Target sequence: MEISGKLFEIYETKQVTDKFKKREFVVEYVTNPEYPQYIKFQLTQNNCDYLDGFSKGDMINIQFDLTGRPWTNQSGETTYFTSLNAWRIQKAEGGGNGKRDQVAESSGDMGGGSDSDNDLPF

Starting binder sequence: SPAAELAAFRAMVEGMIRQFAGPAPQPRRERIKTVALMLQPYEYMADGLSDAQKKEYARVLDDYLDQ

Predicted structure:
Amino acid sequence: MEISGKLFEIYETKQVTDKFKKREFVVEYVTNPEYPQYIKFQLTQNNCDYLDGFSKGDMINIQFDLTGRPWTNQSGETTYFTSLNAWRIQKAEGGGNGKRDQVAESSGDMGGGSDSDNDLPF
Amino acid sequence: SPAAELAAFRAMVEGMIRQFAGPAPQPRRERIKTVALMLQPYEYMADGLSDAQKKEYARVLDDYLDQ
């Protein structure tokens, strides 16, 4: 899937486990200028480096996978988890070029491995 | 026993991974997506987990990534 928008927030890369890292970011996505949408994406493993060299306010194009799974707790309550996993980010040329040529077949890159943890308690 | 409780917890986390991943083997790219989703149920339960259980959760995820 693919959208374009303004890079609104960039969070730091978190080493969540010994072998898994992620980086979150927020895109301001506008279809109705009165009601912008703020969409959280994540990058995993070596893809976390894709935002190196980007700044808040940059116009970007994001290619991502939409993933989701149900989870039912012991009380029988079901929650639906959704994740937007970005696998390609590019600077958007404002107005000059409405089309991108990168349906990336960029396969997921291998993680560079780091020992830091973040959302999990190490 | 604490060791038996930790083993049962590990089995529960492995069961959650099987629910998310399905019965077929996944390539590494799909395993990374499964691990990323597994962080969400962790956030719901983390306040109720011991330090040992938190570490075991992470170890199970790492083992799954490396299979």

The target is a DUF3127 domain-containing protein from the Bacteroidota/Chlorobiota group, and the binder is a 67-residue, three-helix minibinder. Helix 2 lies across the target's strands, reaching target F20 and F81. Helix 1 sits by target R69 and W71, and helix 3 by target T17, D18 and K19. All structures and outcomes here are computed, with no binding measured.

## Candidate 1

What does K54→W + D62→T, in helix 3, do to the starting binder?

Prediction: The modelled interaction gets much weaker. Binder K54 has no stable contact to lose, whereas D62 hydrogen-bonds to target T17 and the D18 backbone. The variant cannot be placed reliably, perhaps for want of those bonds, though neither mutation is isolated.

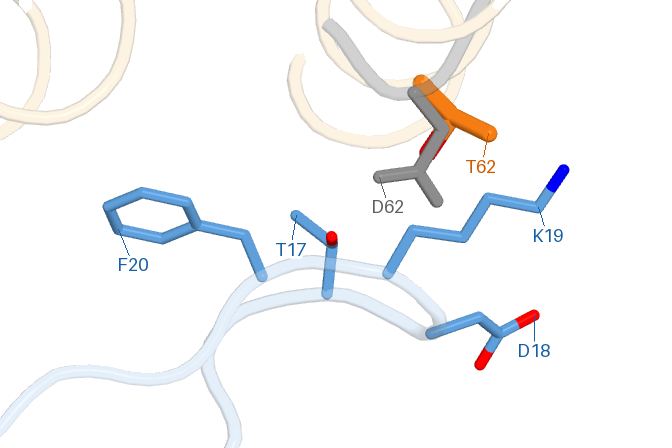
Binder D62→T near target T17, D18 and K19, with the old side chain gray, the new one orange and target residues blue. Throughout, dashed lines are the polar contacts of just the one model drawn; the text counts only contacts that most of the models share.

## Candidate 2

How does L37→I + D66→S, in helices 2 and 3, fare?

Prediction: The modelled interface is about as good as before. Isoleucine keeps leucine's packing against target G68, R69 and F81, while serine swaps a salt bridge to target K19 for a hydrogen bond. The starting design remains the current lead.

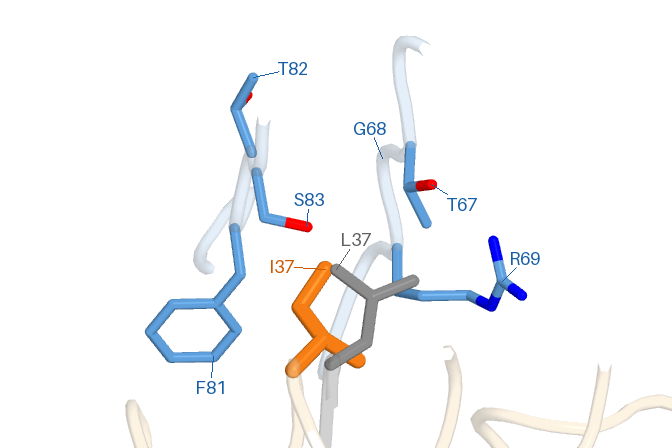
Binder L37→I beside target G68, R69 and F81.

## Candidate 3

What follows from F20→N + D62→R, in helices 1 and 3?

Prediction: The modelled interface deteriorates sharply, leaving no dependable placement. Asparagine removes a ring that rests on target R69, W71 and F81, and arginine replaces a hydrogen-bond acceptor with a positive charge near target K19. Either could be responsible.

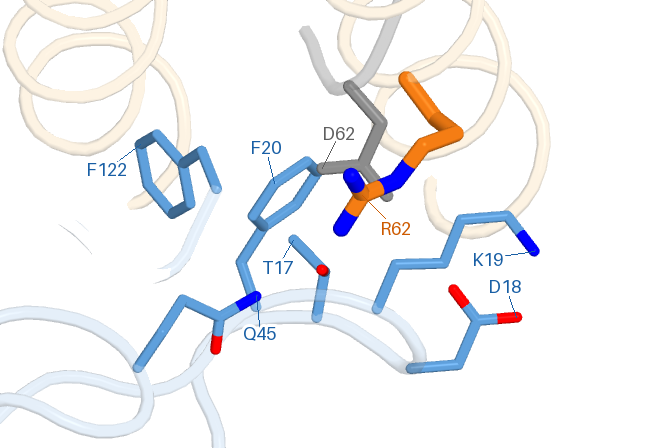
Binder D62→R with target T17, D18 and K19.

## Candidate 4

What happens with P41→L + Y42→G in helix 2?

Prediction: The modelled interaction gets stronger, and this becomes the current lead. Proline touches only target F81, but leucine also reaches target W71. Glycine gives up tyrosine's contact with target P121. Fuller hydrophobic coverage of the aromatic pair plausibly helps, although the mutations' effects are not separated.

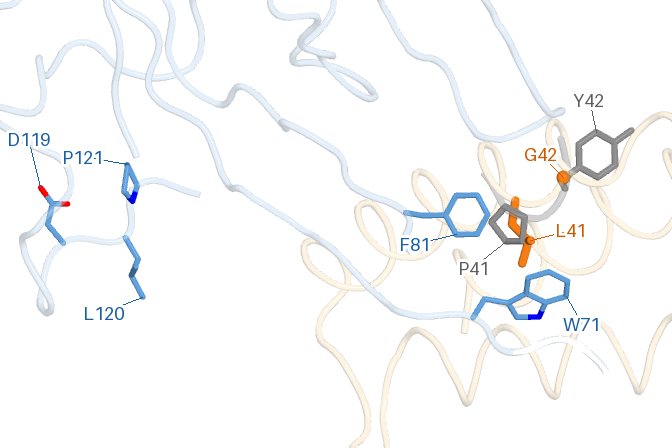
Binder P41→L + Y42→G with target W71, F81 and P121.

## Candidate 5

Does E5→A in helix 1 matter?

Prediction: The modelled interaction is essentially unchanged, and the mutation is not kept. Neither side chain consistently touches the target, which probably explains why removing the charge matters little.

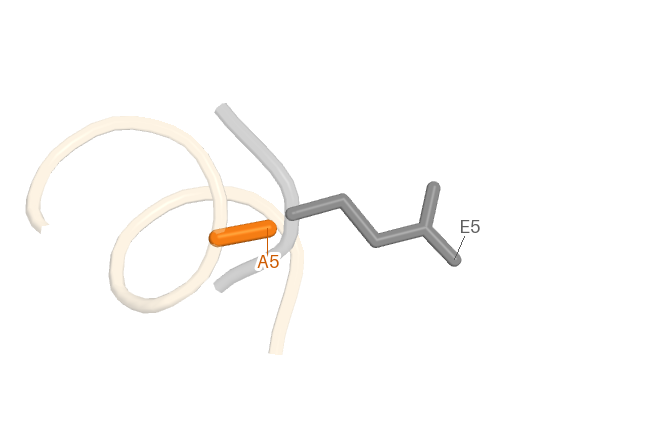
Binder E5→A, with no target residue near enough to draw.

## Candidate 6

What is the effect of F20→M in helix 1?

Prediction: The modelled interface holds level, so the current lead stays. Methionine loses phenylalanine's contact with target W71 but retains packing on target R69 and F81 and the backbone hydrogen bond to target R69. A flexible hydrophobic chain seems adequate here.

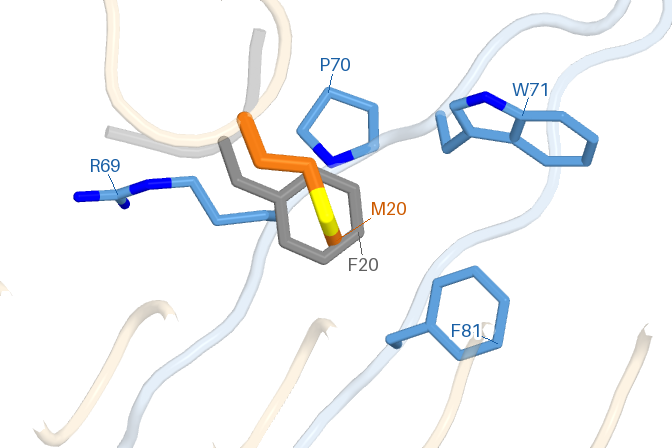
Binder F20→M beside target R69, W71 and F81.

## Candidate 7

How does the design respond to L39→K in helix 2?

Prediction: The modelled interaction becomes far weaker. Leucine lies against target V16 and F20, and with lysine the binder's position is uncertain. Burying a charge on this nonpolar patch is the likely cost.

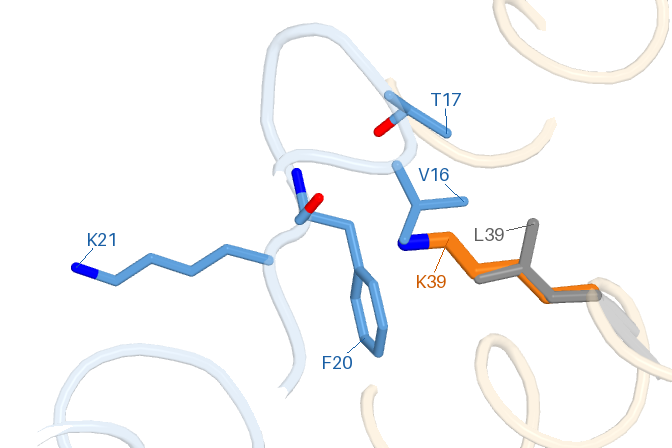
Binder L39→K, overlaid on the earlier design's pose, near target V16 and F20.

## Candidate 8

What does L65→Y in helix 3 bring?

Prediction: The modelled interface deteriorates. Leucine packs against target K19, whereas tyrosine hydrogen-bonds to target Q45. The new bond apparently does not repay the loss of aliphatic packing.

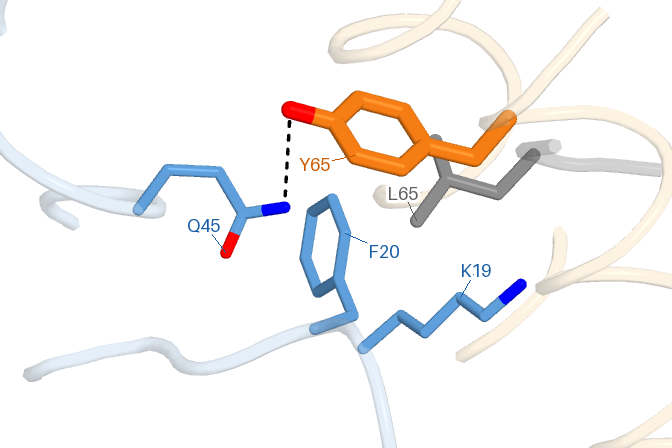
Binder L65→Y with target K19, F20 and Q45.

## Candidate 9

How does L41→G in helix 2 compare with the current lead?

Prediction: The modelled interaction gets weaker. Glycine only grazes target W71 and F81, both of which leucine covers. Binder M16 and M38 pick up contact with target W71, but the rings still seem to need a side chain at binder position 41. Glycine may also loosen the helix.

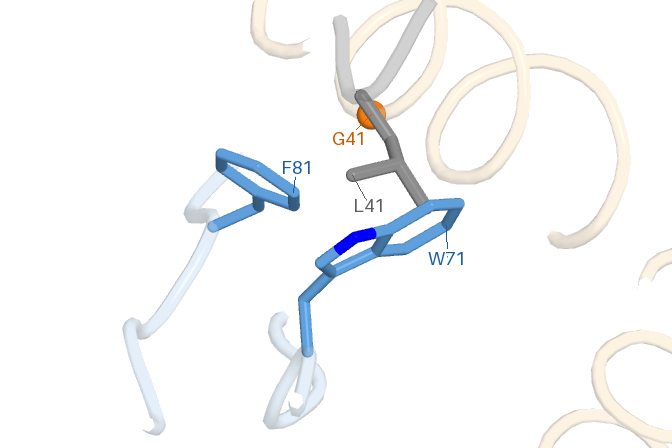
Binder L41→G beside target W71 and F81.

## Candidate 10

What comes of R29→L in helix 2?

Prediction: There is little change in the modelled interaction, and arginine stays. It has no regular partner in the current lead, while leucine touches target D109. An acidic residue presumably offers a hydrophobic group little reward.

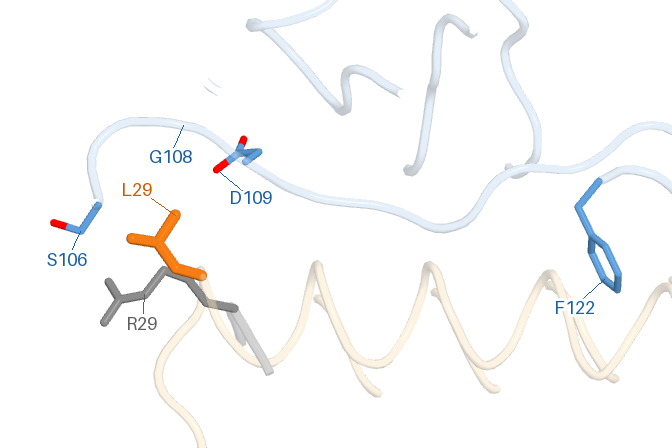
Binder R29→L near target G108 and D109.

## Candidate 11

Where does L41→M + D62→Q, in helices 2 and 3, take the design?

Prediction: The modelled interface deteriorates greatly, with no trustworthy arrangement of the chains. Methionine stays hydrophobic where leucine meets target W71 and F81. Glutamine lengthens and neutralizes a side chain that hydrogen-bonds to target T17 and the D18 and K19 backbone. That looks more disruptive, but neither mutation is tested alone.

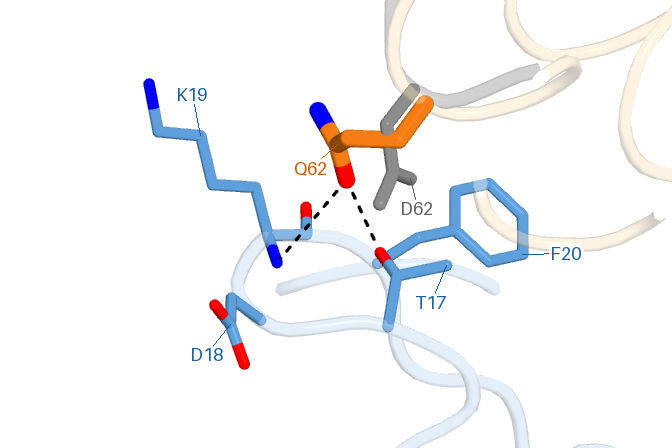
Binder D62→Q with target T17, D18 and K19.

## Candidate 12

What results from L41→E + Y44→L in helix 2?

Prediction: The modelled interaction gets much weaker. Both positions still touch target F81, but both lose target W71, and binder position 44 also loses target T79. A charge beside the aromatic patch and the removal of tyrosine's ring may each contribute.

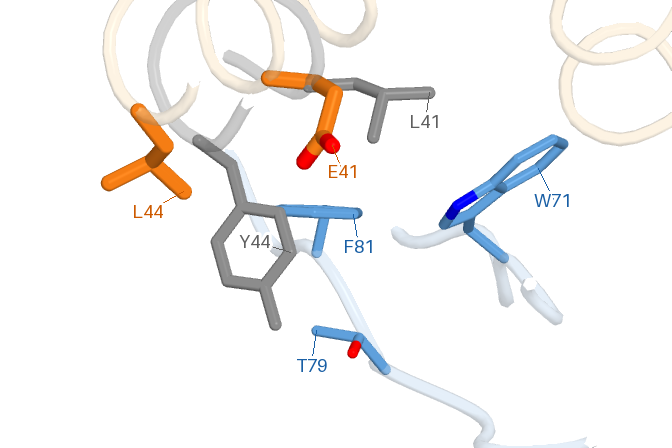
Binder L41→E + Y44→L with target W71, T79 and F81.

## Candidate 13

Does P23→D, in the loop after helix 1, make a difference?

Prediction: The modelled interface improves, and the mutation joins the current lead. Neither residue has a lasting target contact, so the cause is unclear. Elsewhere, binder Y44 gains a hydrogen bond to target T79 and binder K33 meets target T67, while binder Q19 loses its bond to the target T72 backbone.

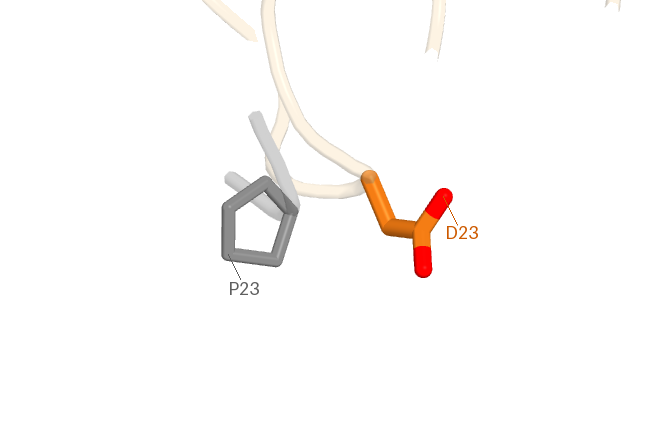
Binder P23→D, with the old binder overlaid on the new pose and no target residue near enough to draw.

## Candidate 14

How does R28→E + Y44→P in helix 2 turn out?

Prediction: A far weaker modelled interaction results, without a reliable binding position. Arginine only brushes target Q45 and G108, but tyrosine hydrogen-bonds to target T79 and rests on target F81. Proline removes that ring and can distort a helix, making it the likelier cause.

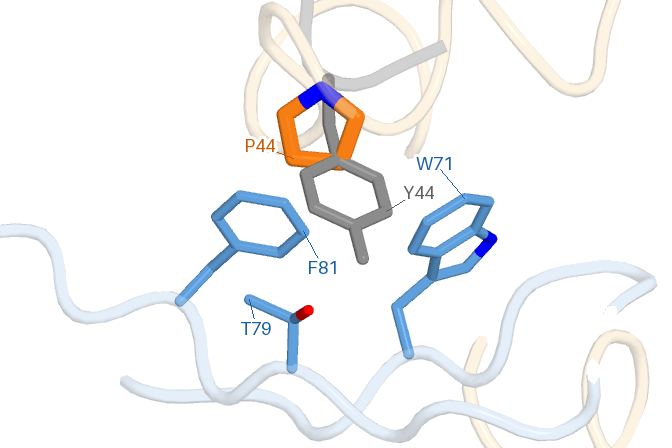
Binder Y44→P with target W71, T79 and F81.

## Candidate 15

What does Q26→K, in the loop before helix 2, do?

Prediction: The modelled interface is much the same, and the mutation is left behind. Neither residue engages the target, so the added charge apparently finds no partner.

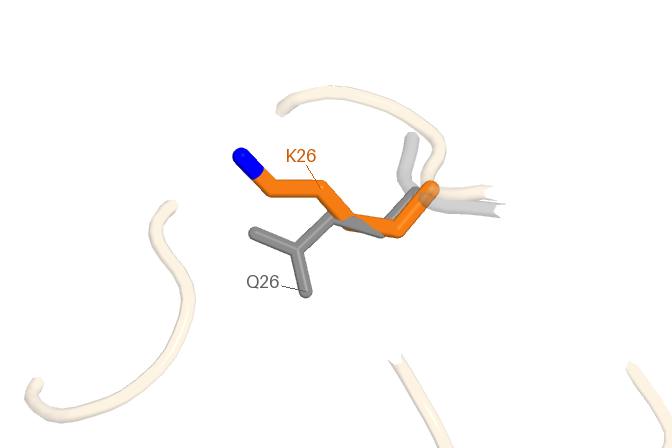
Binder Q26→K, with no target residue near enough to draw.

## Candidate 16

What happens when R28→E + L49→M alters helix 2 and the following loop?

Prediction: The modelled interaction gets stronger, and both mutations enter the current lead. Glutamate drops arginine's glancing contacts. Methionine, unlike leucine, packs against target F122, while binder D51 and K55 gain target L120 and binder A58 gains target P121. Engaging this hydrophobic tail may explain the gain, though neither mutation can be credited alone.

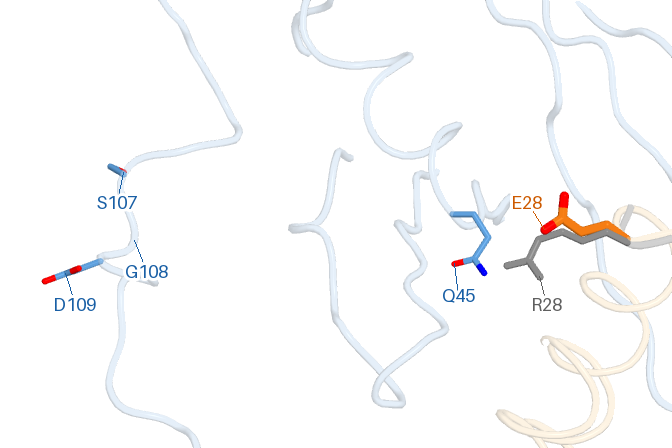
Binder R28→E near target Q45, G108 and D109.

## Candidate 17

How does F20→I + G42→M, in helices 1 and 2, fare?

Prediction: The modelled interface deteriorates. Isoleucine keeps the packing and backbone hydrogen bond with target R69 but loses target W71. Methionine finds no partner where glycine skims target F122, and binder A36 and L37 lose some packing. Since F20→M loses target W71 without harm, isoleucine's branched shape or the added bulk at position 42 may matter more.

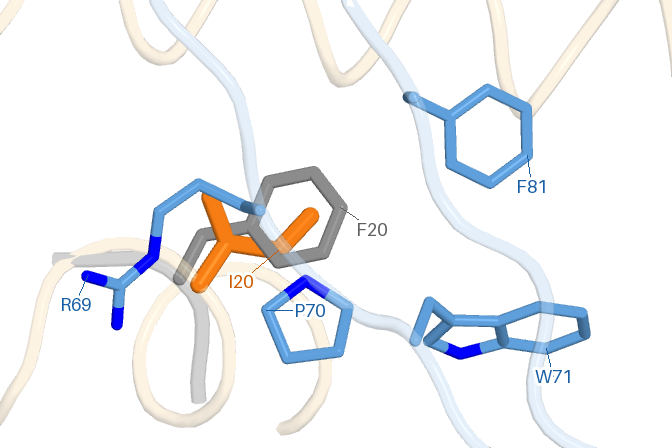
Binder F20→I beside target R69, W71 and F81.

## What the target wants

The best design is candidate 16, carrying P23→D + R28→E + P41→L + Y42→G + L49→M. Its modelled interaction is far stronger than the starting binder's, and its interface is predicted with confidence.

Final sequence: SPAAELAAFRAMVEGMIRQFAGDAPQPERERIKTVALMLQLGEYMADGMSDAQKKEYARVLDDYLDQ

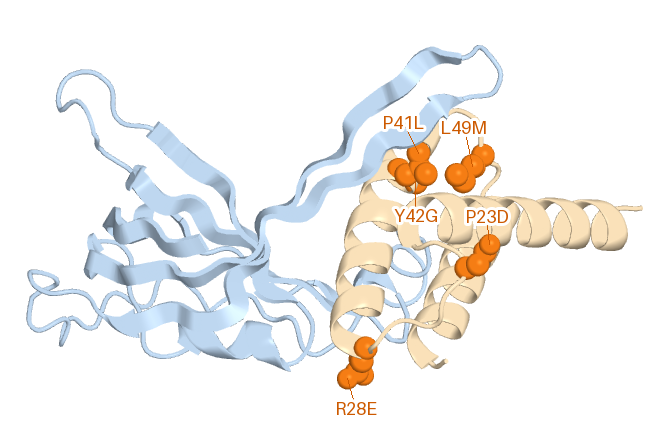
The final complex, with the target pale blue, the binder pale orange and side chains that differ from the start as orange spheres.

The predictions favor hydrophobic or aromatic side chains at binder positions 20, 37, 41 and 44, covering the surface around target R69, W71 and F81. Phenylalanine or methionine serves at 20, leucine or isoleucine at 37, leucine at 41 and tyrosine at 44. They also favor binder L39 against target V16 and F20, binder L65 against target K19, and aspartate at loop position 23. With less certainty, because the mutations come in pairs, they support binder M49 on target F122 and binder D62 hydrogen-bonding to target T17 and D18.

The models argue against charge at binder positions 39 and 41, glycine at 41, proline at 44 and tyrosine at 65. Binder D62 is best left alone, since every pair of mutations that replaces it has a much weaker predicted interaction.